Design review: a minibinder against a bacterial acylphosphatase-like domain-containing protein

Target sequence: MNKCLRITMKATFPDNFLIVFIQKQAKKFDLEGTAQLDDKDPKMIKIAVCGKGDSLDDFIDAIYSGTKGFELHDLEIEPFLKEKEYRQVFRIIE

Starting binder sequence: MSLEEEVREVIERYKRSDDPSIRFLIIYLRNVLPLTASDFWDVESKIRFLRRRLRFLKSILAENRDLDPEIREVAELQIEYLESELREAERRAQ

Here is the predicted structure of the unmutated complex.
């Protein structure tokens, strides 16, 4: 049974942040799911990420540590159980 | 007043802080309870998660002796709760 987090993030972040940082970290920790920018708020990122509990915690810690040009303004994390198929990849949705 | 209500009150009061360190701490405190209460941890990964959160919260209190009393109180209540959860998880792992 896969464990998942629904993450809503408001932040200031560098160009290509979803690919360069978020997808990179998800791949590093062997996590699957999606990330996308909000259609109306360019500072809002929505993430669904699934995997082993330790890997999810490492992913959260990576967000807290951040990267150059990243400043976290708000973060909301909601655990859930997976109902959708992500095919073991982490994908950026445009 | 419940711990959830006390956390919410402090978050609302300090979410407009211009101090990035305070904003980060508030974000951190907001997400402790939802992650801890989730049933998706196995016992070993929950122990590691709890120890990581306890280490961080305790270090913040030790390094910030002038922390606003309201924020300190919330962090201390969360530490007490996490220590109780850790004792229970360690008991189950025996």
């Amino acid at each position: 049974m896969n464990k998942c987090l629904r993450i809503t993030m408001k932040a200031t972040f560098p160009d290509n942040f979803l690919i360069v940082f978020i997808q990179k970290q998800a791949k590093k920790f062997d996590l699957e799911g999606t990330a996308q920018l909000d259609d109306k708020d360019p500072k809002m990122i929505k993430i669904a990420v699934c995997g082993k509990g330790d890997s999810l915690d490492d992913f959260i810690d990576a967000i807290y540590s951040g990267t150059k040009g990243f400043e976290l303004h708000d973060l909301e994390i909601e655990p859930f159980l997976k109902e959708k198929e992500y095919r073991q990849v982490f994908r950026i949705i445009e | 007043m419940s711990l959830e209500e006390e956390v919410r009150e402090v978050i609302e009061r300090y979410k407009r802080s211009d101090d990035p360190s305070i904003r980060f701490l508030i974000i951190y405190l907001r997400n402790v309870l939802p992650l801890t209460a989730s049933d998706f941890w196995d016992v070993e990964s929950k122990i590691r998660f709890l120890r990581r959160r306890l280490r961080f919260l305790k270090s913040i209190l030790a390094e910030n002796r002038d922390l606003d009393p309201e924020i300190r109180e919330v962090a201390e209540l969360q530490i007490e709760y996490l220590e109780s959860e850790l004792r229970e998880a360690e008991r189950r792992a025996q």

All structures and binding outcomes here are computed predictions, and none has been measured.

Trial 1. The substitutions are F40W+D42Y+F49L. In the starting design, which is the first baseline, the binder's loop residue F40 lies against target K3, L5, L56 and P79 and makes a backbone hydrogen bond to K3. Binder D42 only grazes target K3, and F49 on helix 3 grazes target D57. Compared with the baseline, the variant is predicted to bind far more loosely. It has no reliable placement on the target. Tryptophan may be too large for the site that phenylalanine fills, though the other substitutions could share the blame.

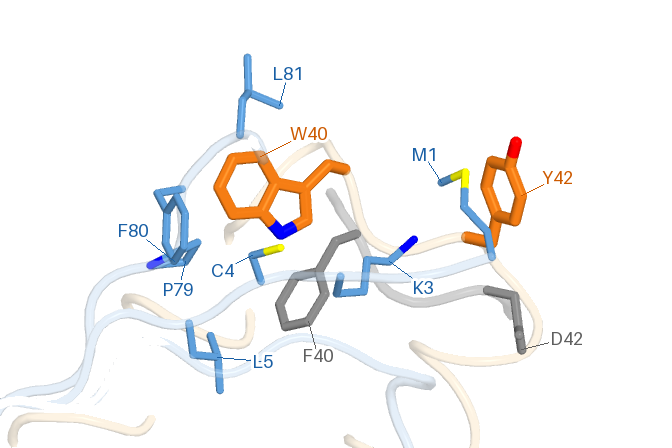
F40W and D42Y near target K3, L5 and P79, with old side chains in gray, new ones in orange and target residues in blue. Here and below, any dashes link polar atoms that lie close in one sampled model; the text goes by what most predictions agree on, which may be fewer bonds.

Trial 2. N31R+F49K places positive charges on helices 2 and 3. Binder N31 hydrogen-bonds to the backbone of target L75 and I77 and rests against I77, while F49 has only its faint contact with target D57. The model suggests that the pair severely hinders recognition of the target, and it finds no dependable binding geometry. A short amide suits the exposed edge of a strand, and a long arginine probably cannot reproduce that fit. The effect of the lysine cannot be separated out.

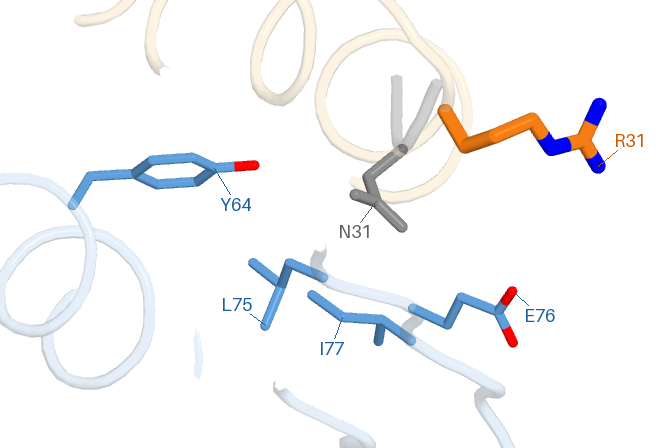
N31R beside target Y64, L75, E76 and I77.

Trial 3. In Y28L+S45K, the binder's Y28 on helix 2 starts out against target Y64, and S45 on helix 3 just brushes target D54. Assessed against the baseline, the variant's predicted binding is much worse. Its position on the target is uncertain. Branched leucine may meet the Y64 ring poorly, or lysine may be too long for the space at position 45, despite the acid nearby.

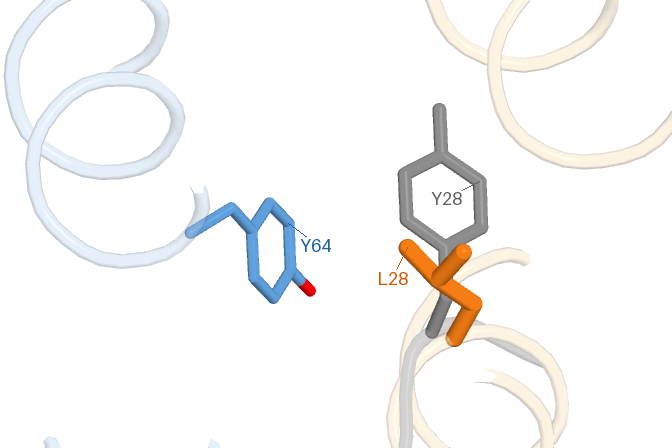
Y28L next to target Y64.

Trial 4. P20N+R52N introduces two asparagines. Binder P20 on helix 2 is marginally in contact with target E71. R52 on helix 3 forms salt bridges with target D57 and D58, lying along D57 and hydrogen-bonding to its backbone. With these substitutions, the target is expected to find the binder a looser partner. N20 hydrogen-bonds to target E71 and N52 to D57. Binder S45 also meets target G53, and R48 gains a salt bridge to D58 and a hydrogen bond to the D54 backbone. These additions apparently do not make up for removing a positive charge from an acidic surface.

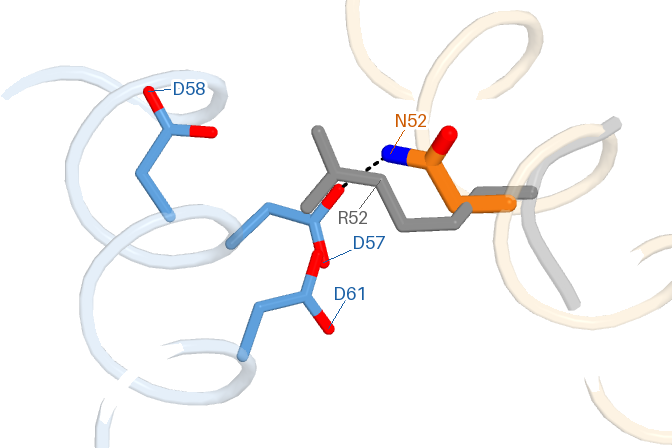
R52N facing target D57, D58 and D61.

Trial 5. N31D+L35M+R48I alters the binder's N31, which bonds to the target's strand edge, and L35, which sits against target I60, I77 and P79. It also replaces R48 on helix 3, the salt-bridge partner of target D54. The combination is predicted to loosen binding greatly, and no credible complex emerges. Aspartate lacks asparagine's side-chain hydrogen-bond donor and brings negative charge to an acidic region, while isoleucine cannot pair with D54. Either could be costly, and the part played by methionine is unknown.

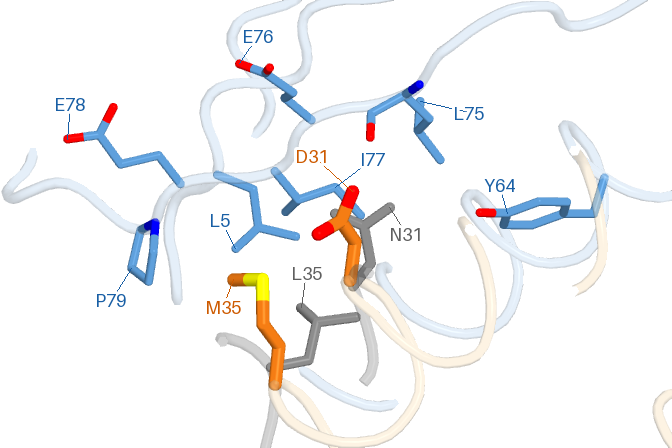
L35M and N31D near target Y64, L75, I77 and P79.

Trial 6. R23H+R52M replaces the binder's R23 on helix 2, which forms a salt bridge with target E71, and R52, which pairs with target D57 and D58. The model indicates that recognition suffers badly. It cannot settle on a bound arrangement. Methionine is neutral and histidine mostly so, which makes lost electrostatic attraction the likely cause, in line with trial 4.

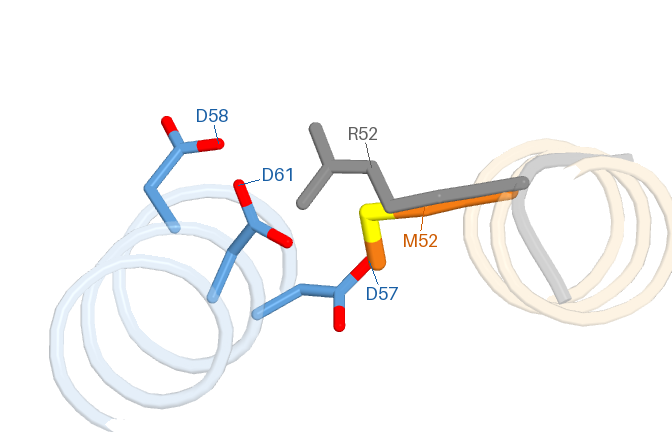
R52M near target D57, D58 and D61, with the variant overlaid on the baseline's pose.

Trial 7. R52K+F56Y changes two residues on helix 3. Binder R52 engages target D57 and D58, whereas F56 has no persistent contact with the target. Set against the baseline, the variant's computed binding is better, and both substitutions are carried forward. K52 keeps the salt bridges to D57 and D58 and adds one to target D61, while Y56 still makes no stable contact. Lysine seems to put its charge where the whole aspartate cluster can share it, though an indirect contribution from tyrosine is possible.

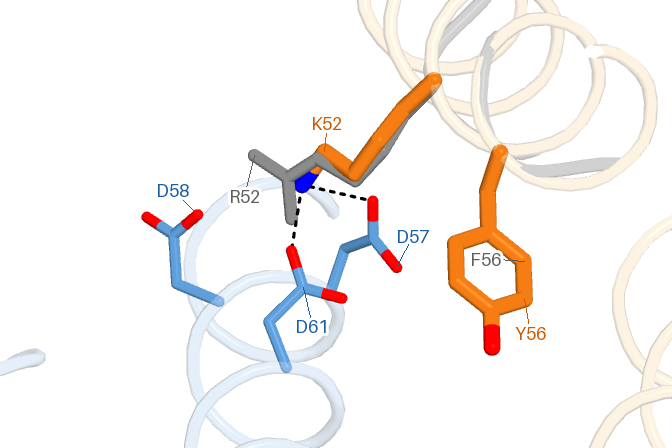
R52K and F56Y near target D57, D58 and D61.

Trial 8. The substitutions are Y28M+P34T+F49M. Binder Y28 lies against target Y64, P34 on helix 2 skims target I77 and P79, and F49 skims target D57. The target is predicted to find this variant a tighter partner, so it becomes the baseline. M28 keeps the Y64 contact, T34 remains peripheral, and M49 settles against D57. Binder R30 gains a hydrogen bond to the target's L75 backbone, and N31 gains one to Y64 while giving up its bond to the I77 backbone. Binder I27 loses target H73, and L35 loses I60 but holds P79. Flexible methionines may fit more closely than the rings did, and removing proline may relax helix 2, but no single substitution can be credited. An aromatic residue at 28 is evidently not required.

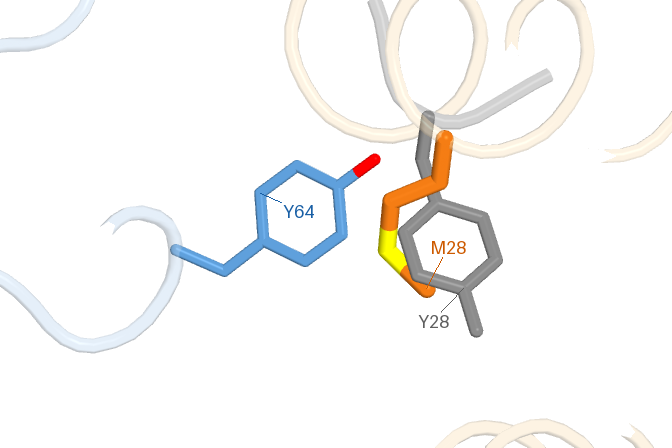
Y28M next to target Y64.

Trial 9. N31T+V32T+F40V starts from a binder whose N31 hydrogen-bonds to target Y64 and the L75 backbone and touches I77. V32 has no lasting target contact, and F40 occupies its site among target K3, L5, L56 and P79. Relative to the baseline, the variant gives much looser predicted binding. T31 keeps the Y64 bond and touches L75 and I77, but the backbone bond is gone, and T32 stays off the target. V40 reaches only K3 and P79, without the hydrogen bond. Binder W41 picks up target L56, while R48 loses its D58 salt bridge and some of its hold on D54. The smaller side chains probably weaken both the strand-edge and the hydrophobic anchors.

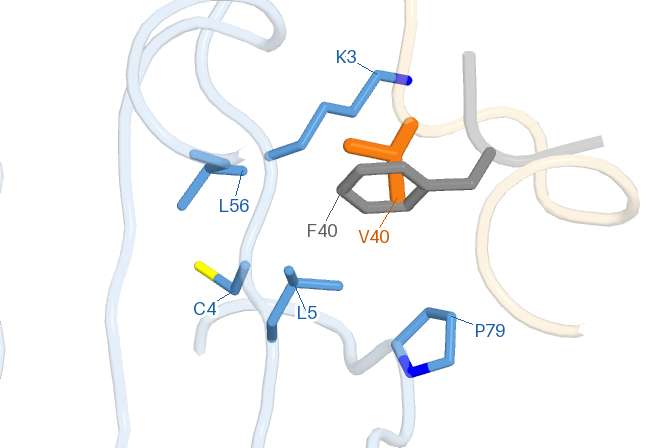
F40V near target K3, L5, L56 and P79.

Trial 10. L35G+S38N changes helix 2, where binder L35 covers target I77 and P79 and S38 lightly touches P79. The model suggests a severe loss of recognition, with no trustworthy docking of the binder. Glycine removes a hydrophobic side chain and tends to destabilize helices, so it is the likelier cause, although asparagine may contribute.

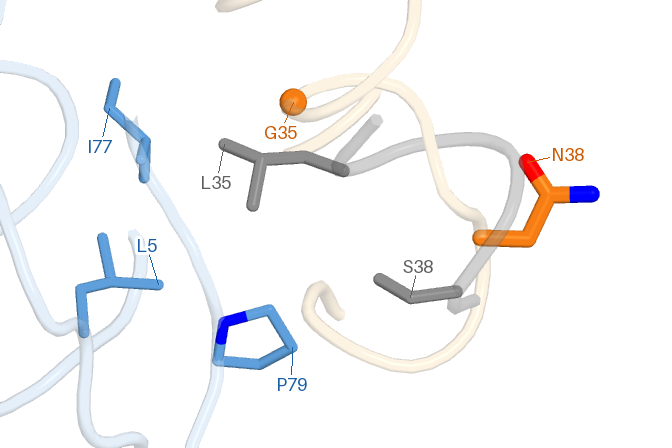
L35G and S38N near target L5, I77 and P79.

Trial 11. R23W+R48Y+K52I replaces three basic residues of the binder. R23 now only grazes target L72 and H73. R48 lies along target D54, bonds to its backbone and forms salt bridges with D54 and D58, while K52 pairs with D57, D58 and D61. The variant's predicted binding is far worse than the baseline's, and its bound geometry is unresolved. Stripping the charges that face the aspartates probably matters more than the change at peripheral position 23.

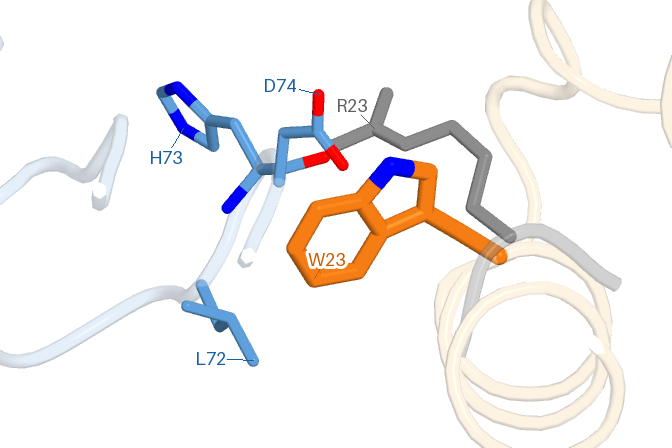
R23W near target L72, H73 and D74, with the variant superimposed on the baseline's pose.

Trial 12. In R30K+F40V, binder R30 on helix 2 initially forms a salt bridge with target D74 and a hydrogen bond to the L75 backbone, and F40 holds its site by target L5 and L56. The target is expected to find this variant a looser partner. K30 pairs with D74 and E76 but drops the backbone bond. V40 again loses L5, L56 and the hydrogen bond to K3, and binder L35 slips off target P79. The penalty is smaller than in trial 9, which also carried F40V, suggesting that N31T or V32T added a cost there.

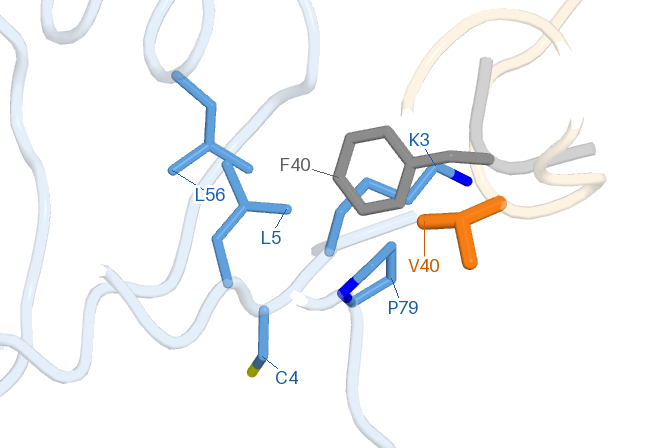
F40V beside target K3, L5, L56 and P79.

Trial 13. N31L+R48Y replaces the binder's N31, bonded to target Y64 and the L75 backbone, and R48, paired with target D54 and D58. The pair is predicted to produce far looser binding than the baseline. L31 makes nonpolar contact with target I60, L75 and I77, and Y48 lies against D54 and D58, hydrogen-bonding to the latter. Binder F40 gains target C4 and S45 gains G53, while L35 loses P79. Added surface contact appears to be a poor exchange for the asparagine's hydrogen bonds and the arginine's charge.

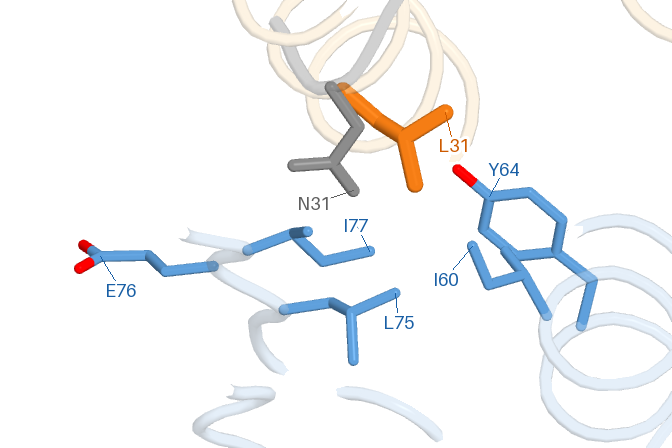
N31L among target I60, Y64, L75 and I77.

Trial 14. F40V+L50Y combines a change at binder F40, which contacts target K3, L5, L56 and P79, with one at L50 on helix 3, which has no consistent target contact. The model suggests that this hinders recognition. V40 touches K3, P79, F80 and L81, but again misses L5, L56 and the backbone bond, and Y50 stays off the interface. Binder T34 closes on target I77 and P79, as does S38 on P79, while W41 loses target D57 and S45 its hydrogen bond to D54. With its companion making no contact, valine's shorter reach is the most plausible cause.

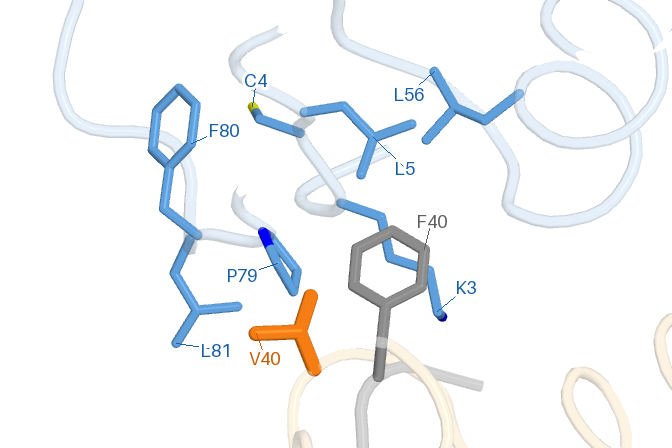
F40V near target K3, L5, L56, P79, F80 and L81.

Trial 15. I27T+R48E+K52R alters the binder's I27, which lies on target L72, D74 and L75, along with R48 and K52, which face the aspartates from target D54 to D61. Against the baseline, computed binding is much worse. No convincing complex forms in the model. Glutamate at 48 probably repels D54 and D58, and threonine offers the strand less hydrophobic surface. Arginine at 52 was compatible with the starting interface, so it is unlikely to explain so large a loss.

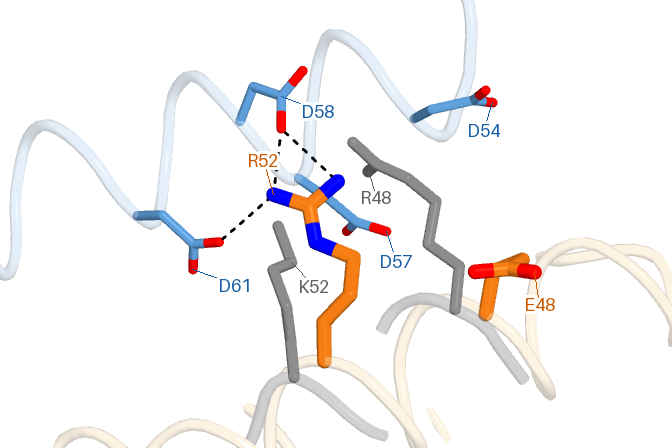
K52R and R48E facing target D54, D57, D58 and D61.

Trial 16. S38M+D42Q changes binder S38, which brushes target P79, and loop residue D42, which brushes target K3. With these substitutions, the target is predicted to find the binder a looser partner. M38 reaches target L5 and P79, and Q42 makes no steady contact. Binder Y56 gains a hydrogen bond to target D61 and contact with Y64, but L35 loses I77 and P79, and I27 loses L75. The larger residue at 38 may lever helix 2 away from the strand, although D42Q could also contribute.

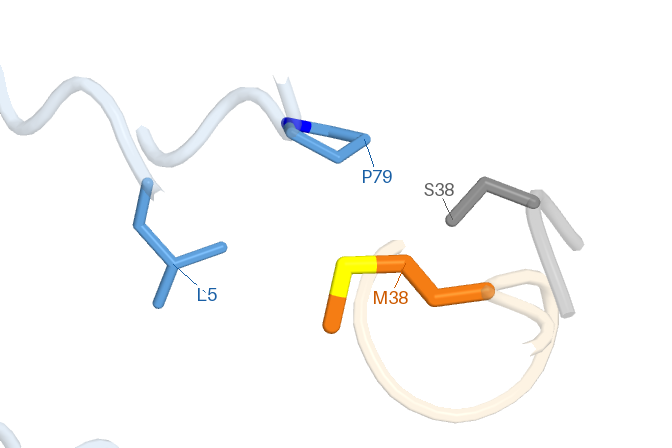
S38M beside target L5 and P79.

The best design is the baseline from trial 8, carrying Y28M+P34T+F49M+R52K+F56Y. It is predicted to bind better than the start, through a confidently modelled interface.

Final binder sequence: MSLEEEVREVIERYKRSDDPSIRFLIIMLRNVLTLTASDFWDVESKIRMLRKRLRYLKSILAENRDLDPEIREVAELQIEYLESELREAERRAQ

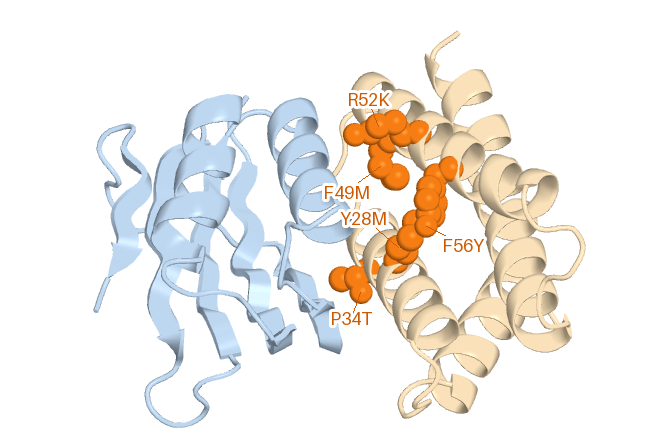
The final complex, with the target in pale blue, the binder in pale orange and side chains that differ from the start as orange spheres.

The predictions favor a binder that pairs hydrophobic contact and backbone hydrogen bonds along the target's strands with positive charge over its acidic helix. On binder helix 2, they favor hydrophobic I27 and L35 along target L72 to P79, F24 and M28 against target Y64, and R30 pairing with target D74. Position 31 appears to need a short, neutral amide that bonds to the strand edge, since every variant replacing it fares far worse. In the binder's loop, phenylalanine at 40 reaches target L5 and L56 where valine falls short, and W41 covers target G53 and D57. On helix 3, the favored arrangement is R48, K52 and R53 facing target D54, D57, D58 and D61, with S45 bonding to D54 and M49 against D57.

The predictions argue against neutral or acidic residues at binder positions 48 and 52, glycine at 35, valine or tryptophan at 40, and added bulk at 38 or 45. Because every trial combines substitutions, these preferences are inferences, firmest where they recur at positions 31, 40, 48 and 52.